# A minibinder against a Crocinitomicaceae GAF domain protein

The starting design was an 89-residue minibinder against a GAF domain-containing protein from a Crocinitomicaceae bacterium. All structures and outcomes here were computed, not measured, and real binding may differ.

Target: MTTKSALYKNLLTDIENIIDDSVPTFTNLGNITALVKERFKWFWVGFYKVNGEELILDAFQGSPACVRIAKGKGVCGKSWKENKSFIVKDVSLFKGHIACNPNSKSEIVIPIFNKRKEVVYVLDIDHDKINAFNKEDEINLRLINKLILEIV

Starting design: NKYNGLSPRINVLNIIVLVEDYGQEELKELLEEAVKKVPQELLNKSKKVFAEKIEELIKATSDEERKKIMKEVLKEVKKVLKEYKEEEQ

The binder laid its first helix across a helical face of the target. Binder I10, L13, N14, V17 and L18 covered a hydrophobic patch formed by target L12, I139, L143 and L147. At one end, binder K2, Y3 and L6 rested on target K9, S7 hydrogen-bonded to target E16, and R9 formed salt bridges with target E16 and E150. At the other, binder E20 paired with target R142 and K146, and binder D21 with R142.

Each variant was built on the best design so far, the baseline, and compared with it. All mutations are in the binder.

## The first helix and the loop before it

Scoring of N14L/K67E placed its predicted binding above the baseline. Leucine lay against target L143 as asparagine had, plausibly a better match for that nonpolar side chain, and binder L13 now reached L143 too. Binder K2 and Y3 left target K9, and R9 lost its bridge to target E150. Position 67 made no lasting contact, though its contribution could not be separated. Both mutations were carried forward.

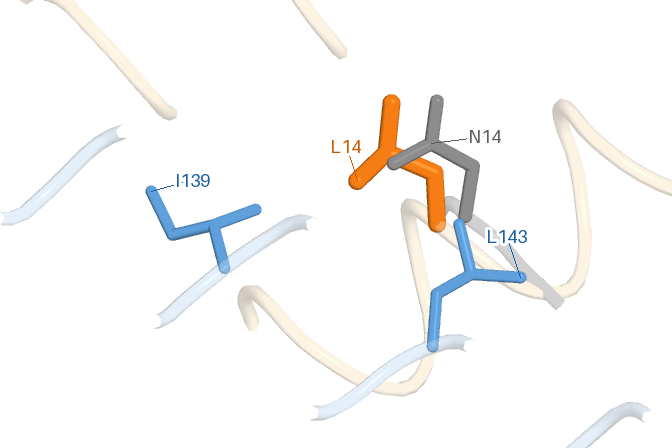
N14L beside target I139 and L143, with the old side chain gray, the new one orange and target residues blue, as in all the close-ups. Only one of the repeated predictions is pictured each time, with dashes for its possible hydrogen bonds; only those that persist from model to model count as bonds in the text.

The L6E/I16W/V17W variant was predicted to bind far worse than the baseline. It could not be placed reliably on the target. Binder V17 had nestled among target I139, R142, L143 and K146, where tryptophan was probably too large. Replacing L6, on target K9, or I16, which grazed target K146, may also have mattered.

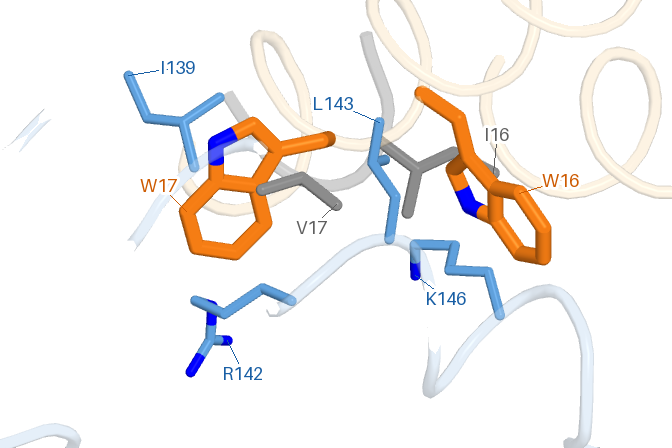
V17W and I16W with target I139, R142, L143 and K146.

When introduced into the baseline, L6I/R9Y severely impaired predicted binding. Isoleucine still lay on target K9, but tyrosine only brushed target E16, where arginine had formed a salt bridge. Losing that charge pair was a likely cost, although the branched isoleucine could have added to it.

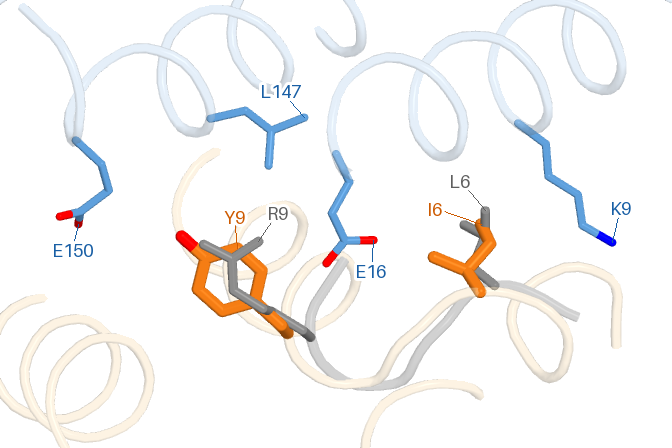
R9Y and L6I with target K9, E16, L147 and E150.

With G5L/I10K/I16F, predicted binding weakened. Binder K10 gave up isoleucine's contacts with target L12 and L143, touched L147 and bridged to target E16, while binder R9 lost its own bridge to E16. The lysine thus seemed to trade hydrophobic packing for a charge pair the binder already had. Binder F16 settled onto target K146, L5 was as marginal as glycine, and L6 slipped off target K9.

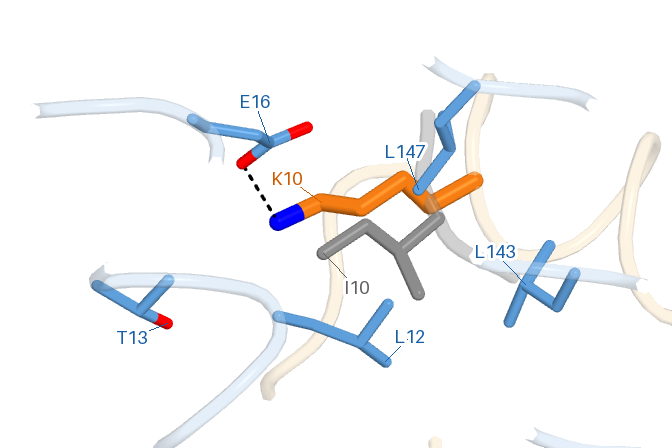
I10K with target L12, T13, E16, L143 and L147.

## Position 20 and the basic edge

Scoring of G5N/E20Q put its predicted binding far below the baseline, and no dependable bound structure emerged. Binder G5 had hardly met the target, whereas E20 had bridged target R142 and K146. Glutamine has glutamate's shape without its charge, which suggested that the charge mattered, though losing glycine's flexibility could also have hurt.

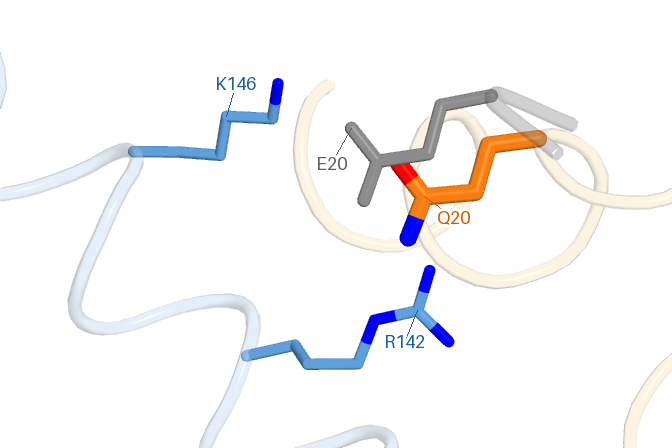
E20Q with target R142 and K146.

The L6R/L18F/E20W variant was judged far worse in predicted binding, and its position on the target was uncertain. It removed the acid facing target R142 and K146, enlarged the residue on target I139, and put a positive charge where leucine had met target K9. Any of these could have been responsible.

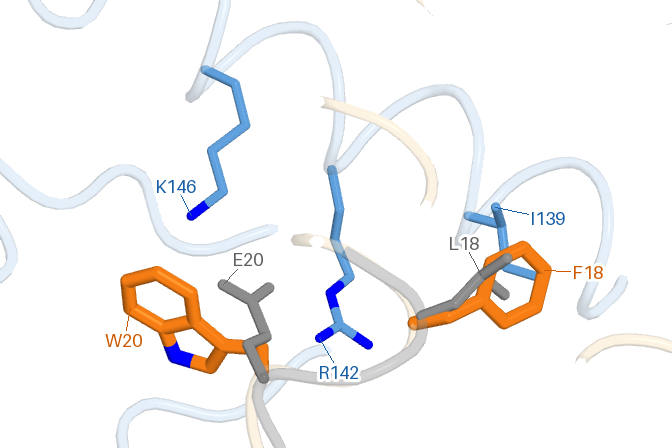
E20W and L18F, with the variant laid onto the earlier design's pose, beside target I139, R142 and K146.

## Around target I139, N140 and L143

Introducing L6I/L14Q/L42V sharply reduced predicted binding. Binder Q14 stayed on target L143 and added a hydrogen bond to target N140. Binder I6 remained on target K9, and position 42 stayed off the interface. Binder I58 gained target I139, while I10 lost target E16. The contacts did not explain so large a drop, but the new hydrogen bond was evidently not enough to prevent it.

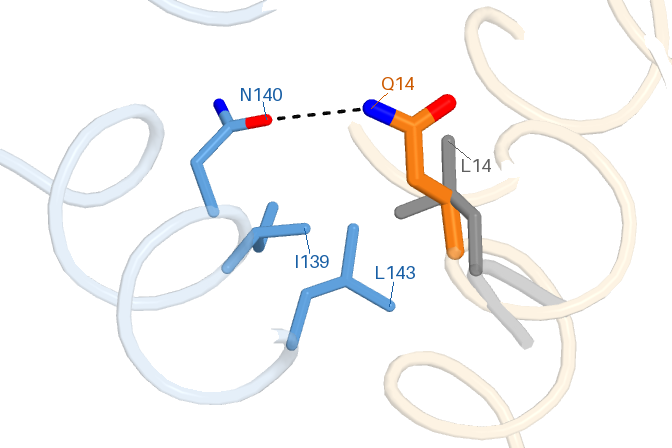
L14Q with target I139, N140 and L143.

With L6M/L18F/E20Y, predicted binding fell steeply and the complex could not be modelled with confidence. Methionine kept position 6 nonpolar, but tyrosine could not replace glutamate's salt bridges to target R142 and K146. Phenylalanine may also have crowded target I139.

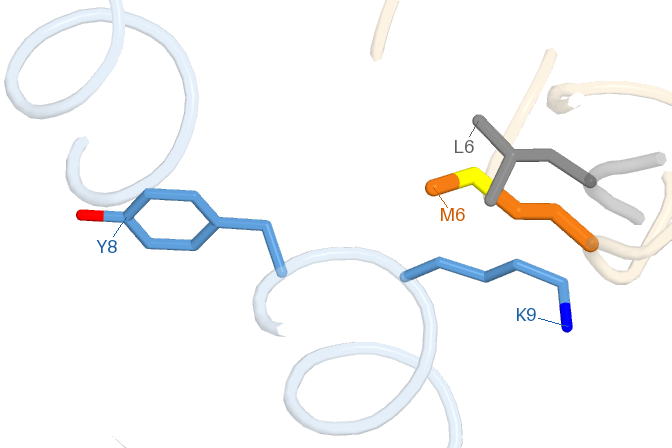
L6M with target Y8 and K9.

Scoring of L6I/V17I placed its predicted binding far below the baseline. Both isoleucines kept their predecessors' contacts, and I17 added a backbone hydrogen bond to target R142. Binder L14 reached target N140 and I58 reached target I139, while I10 lost target E16. The extra bulk at 17 may have shifted the helix, but the contacts gave no clear cause.

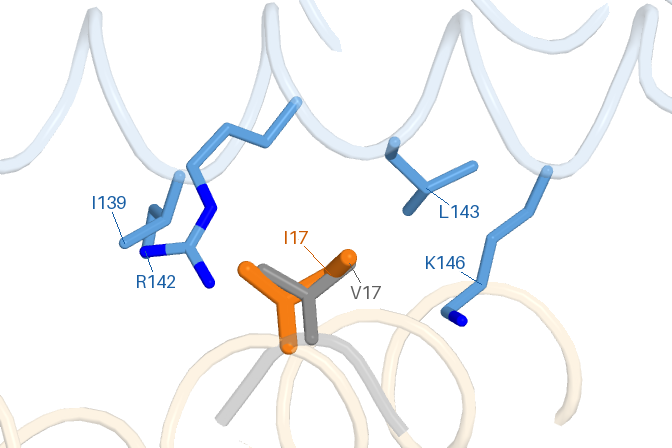
V17I with target I139, R142, L143 and K146.

The L18M/K36N variant was predicted to bind much more weakly. Methionine lay on target I139 as leucine had, binder L14 joined it there, and position 36 had no stable contact in either form. The contacts left the loss unexplained. Methionine's flexibility or asparagine's poor fit to a helix might have contributed.

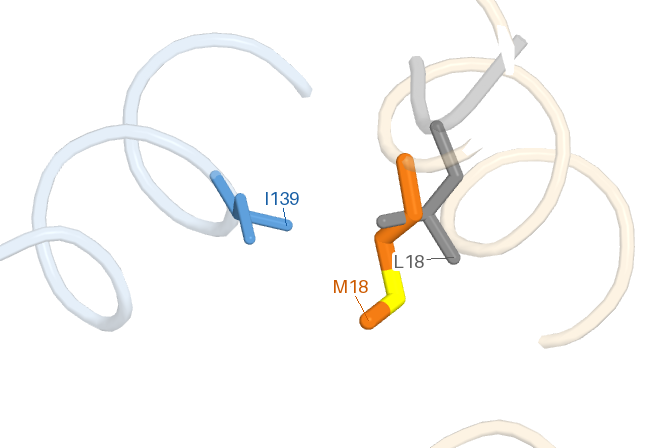
L18M with target I139.

In the model, L14E/I16L/V17I greatly impaired binding and left no trustworthy placement. Glutamate would have brought a charge against target L143, a poor exchange for leucine. The larger residue at 17 was another suspect, and the effect of I16L, near target K146, could not be separated.

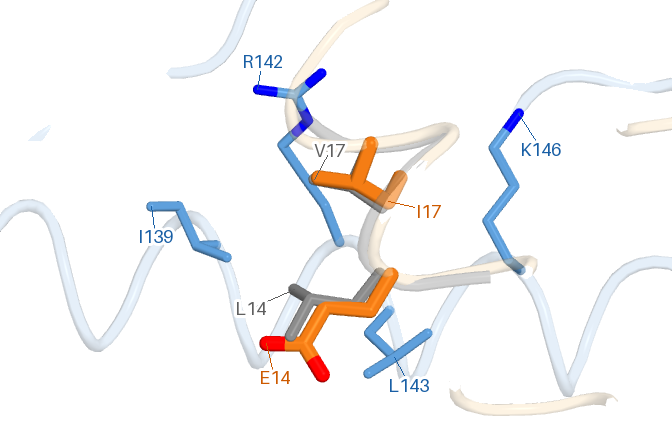
V17I and L14E with target I139, R142, L143 and K146.

With L14Y/I16L/K36R, predicted binding improved. Tyrosine kept the contact with target L143 and hydrogen-bonded to target N140. Glutamine had done both too, so the broad nonpolar ring may have been the useful difference. Binder L16 rested on target K146, which isoleucine had only grazed, and R36 stayed off the interface. Binder L13 lost target L143, and binder K28 no longer sat near the like-charged target K117. No mutation could be credited alone, and all three entered the baseline.

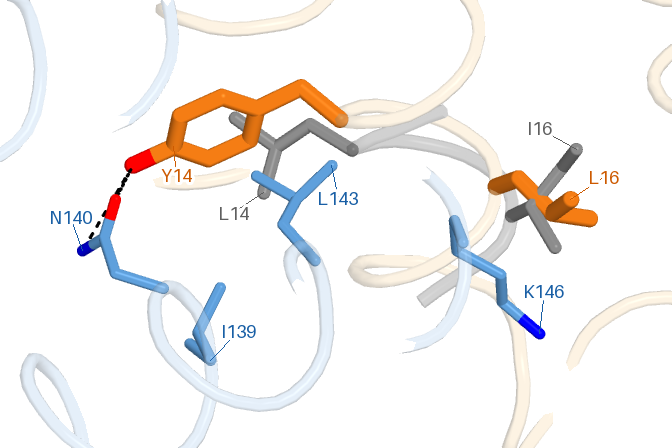
L14Y and I16L with target I139, N140, L143 and K146.

## The second helix and its neighbors along the interface

Scoring of L6K/E32Q put its predicted binding far beneath the baseline. Binder K6 lost leucine's contact with target K9, as might be expected of two positive side chains. In the second helix, Q32 lost glutamate's salt bridge to target K117. Either loss could have driven the result.

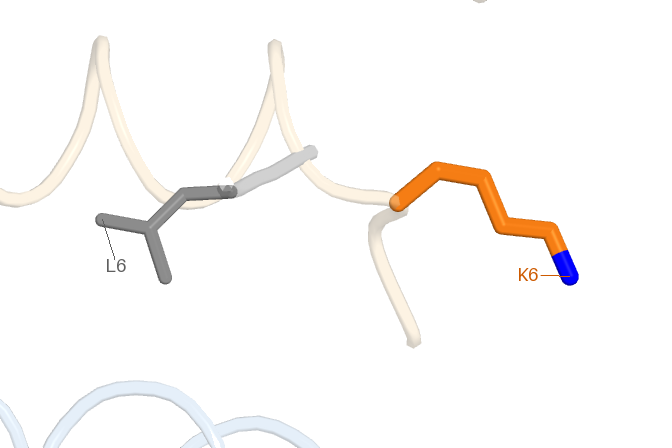
L6K, with the old binder laid onto the new pose and no target residue close enough to be drawn.

The V17I/K28E variant was judged worse in predicted binding. Isoleucine again kept valine's partners and made the backbone hydrogen bond to target R142, and binder I10 and L13 both gained target L143. Position 28 had no lasting contact before or after. The added contacts did not account for the decline, which was consistent with a site that fitted valine closely.

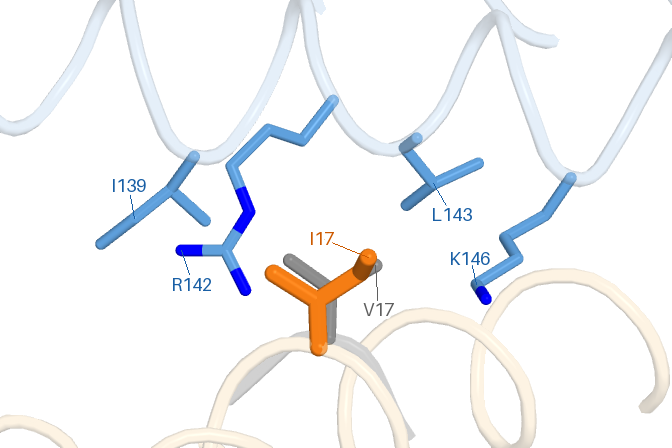
V17I with target I139, R142, L143 and K146.

Introducing G5D/V17L strongly impaired predicted binding. Binder D5 lost glycine's faint contact with target K9. L17 held target R142, L143 and K146 but lost I139. Binder Y14 lost its hydrogen bond to target N140, L16 left target K146 and L18 left target I139, while L13 and V35 picked up target L147 and E150, respectively. The longer side chain at 17 may have levered the helix out of position.

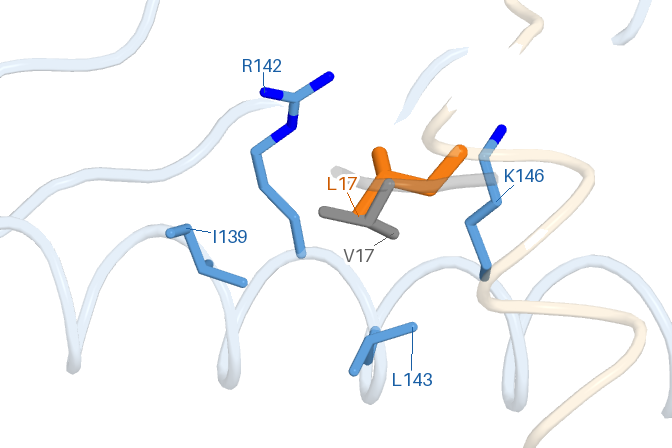
V17L with target I139, R142, L143 and K146.

With R9K/I10V, predicted binding weakened. Lysine kept the charge but not arginine's salt bridge to target E16. Valine only skimmed target E16, L143 and L147, where isoleucine had lain against L12 and E16. Both replacements seemed too short for their partners.

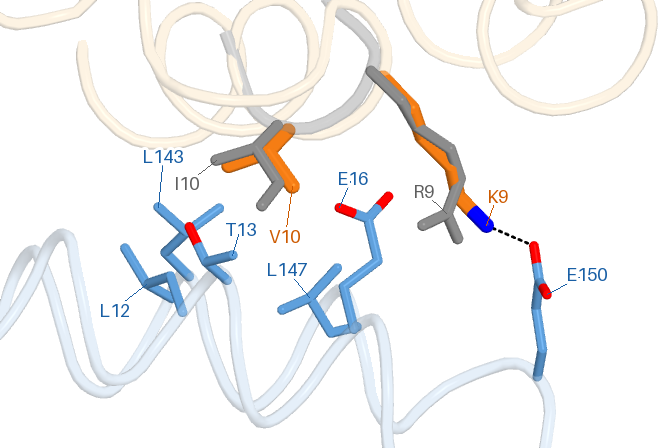
I10V and R9K with target L12, T13, E16, L143, L147 and E150.

Scoring of V17S/E20D placed its predicted binding far below the baseline, with no reliable bound arrangement. Serine removed most of valine's nonpolar surface from the site around target I139 and L143. Aspartate kept the charge but may have lacked the reach to bridge target R142 and K146.

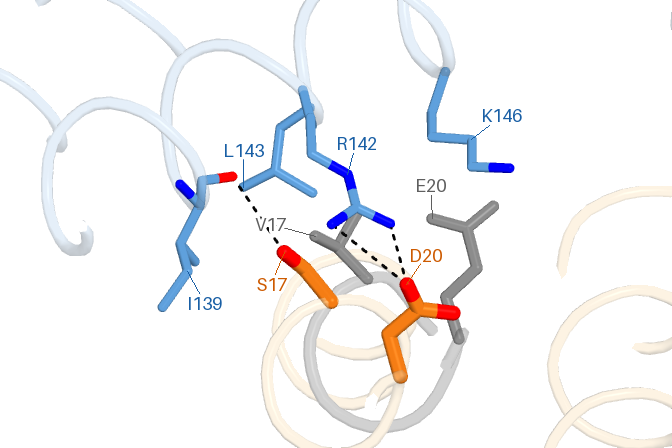
V17S and E20D with target I139, R142, L143 and K146.

The N11Q/V35A variant was judged better in predicted binding. Neither position touched the target consistently before or after, so the contacts offered no explanation. Glutamine and alanine suit helices better than asparagine and valine, and may have steadied the binder's first two helices. Both mutations were kept.

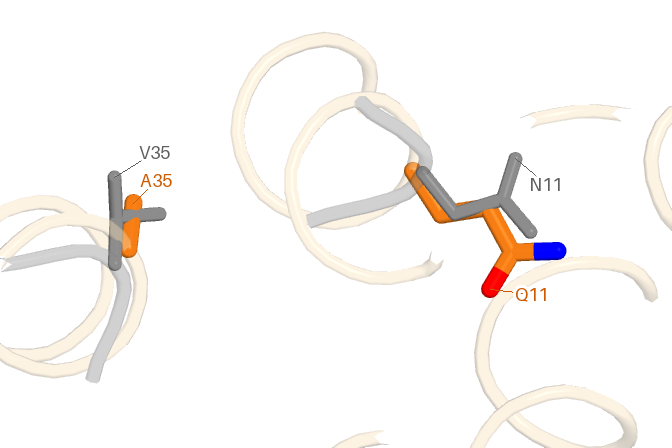
N11Q and V35A, with no target residue close enough to be drawn.

## The resulting design

That last variant was the best overall. It differed from the start by N11Q/N14Y/I16L/V35A/K36R/K67E, had a confidently modelled interface, and was predicted to bind far better than the starting design.

Final design: NKYNGLSPRIQVLYILVLVEDYGQEELKELLEEAARKVPQELLNKSKKVFAEKIEELIKATSDEEREKIMKEVLKEVKKVLKEYKEEEQ

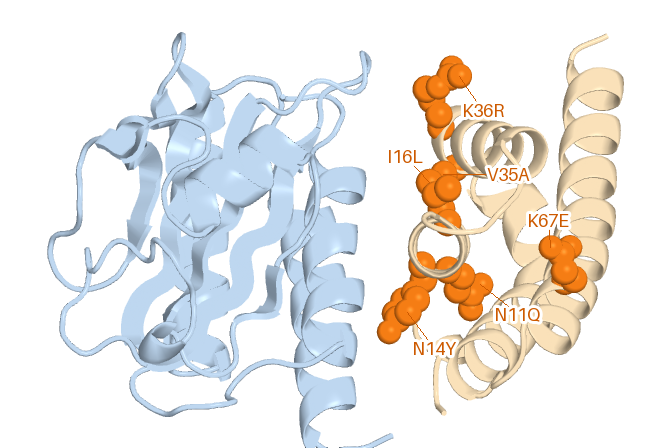
The whole final complex, with the target pale blue, the binder pale orange and the side chains that differ from the start as orange spheres.

## What this target wants from a binder

The predictions favored a helix with a closely fitted hydrophobic center and complementary charges at each end, though mutations always came in groups, so each preference is an inference. At the center, binder V17 sat among target I139, R142, L143 and K146, and every variant with a larger or polar residue there fared worse. Position 14 favored a large, mostly nonpolar side chain, with tyrosine covering target I139 and L143 while hydrogen-bonding to N140. Around them, the best design had I10 on target L12, L18 on target I139, and L13 and L16 on target K146.

At one end, the predictions favored a full-length glutamate at binder position 20 for target R142 and K146, backed by binder D21. At the other, they favored binder R9 and S7 for target E16, and leucine at position 6 against target K9. Away from the interface, helix-friendly residues may have helped.

The predictions argued against neutralizing or shortening binder E20, replacing L6, R9 or L18, shrinking I10, and putting charges at positions 10 or 14. Extra contacts alone were a poor guide, since several variants gained them and were still predicted to bind more weakly.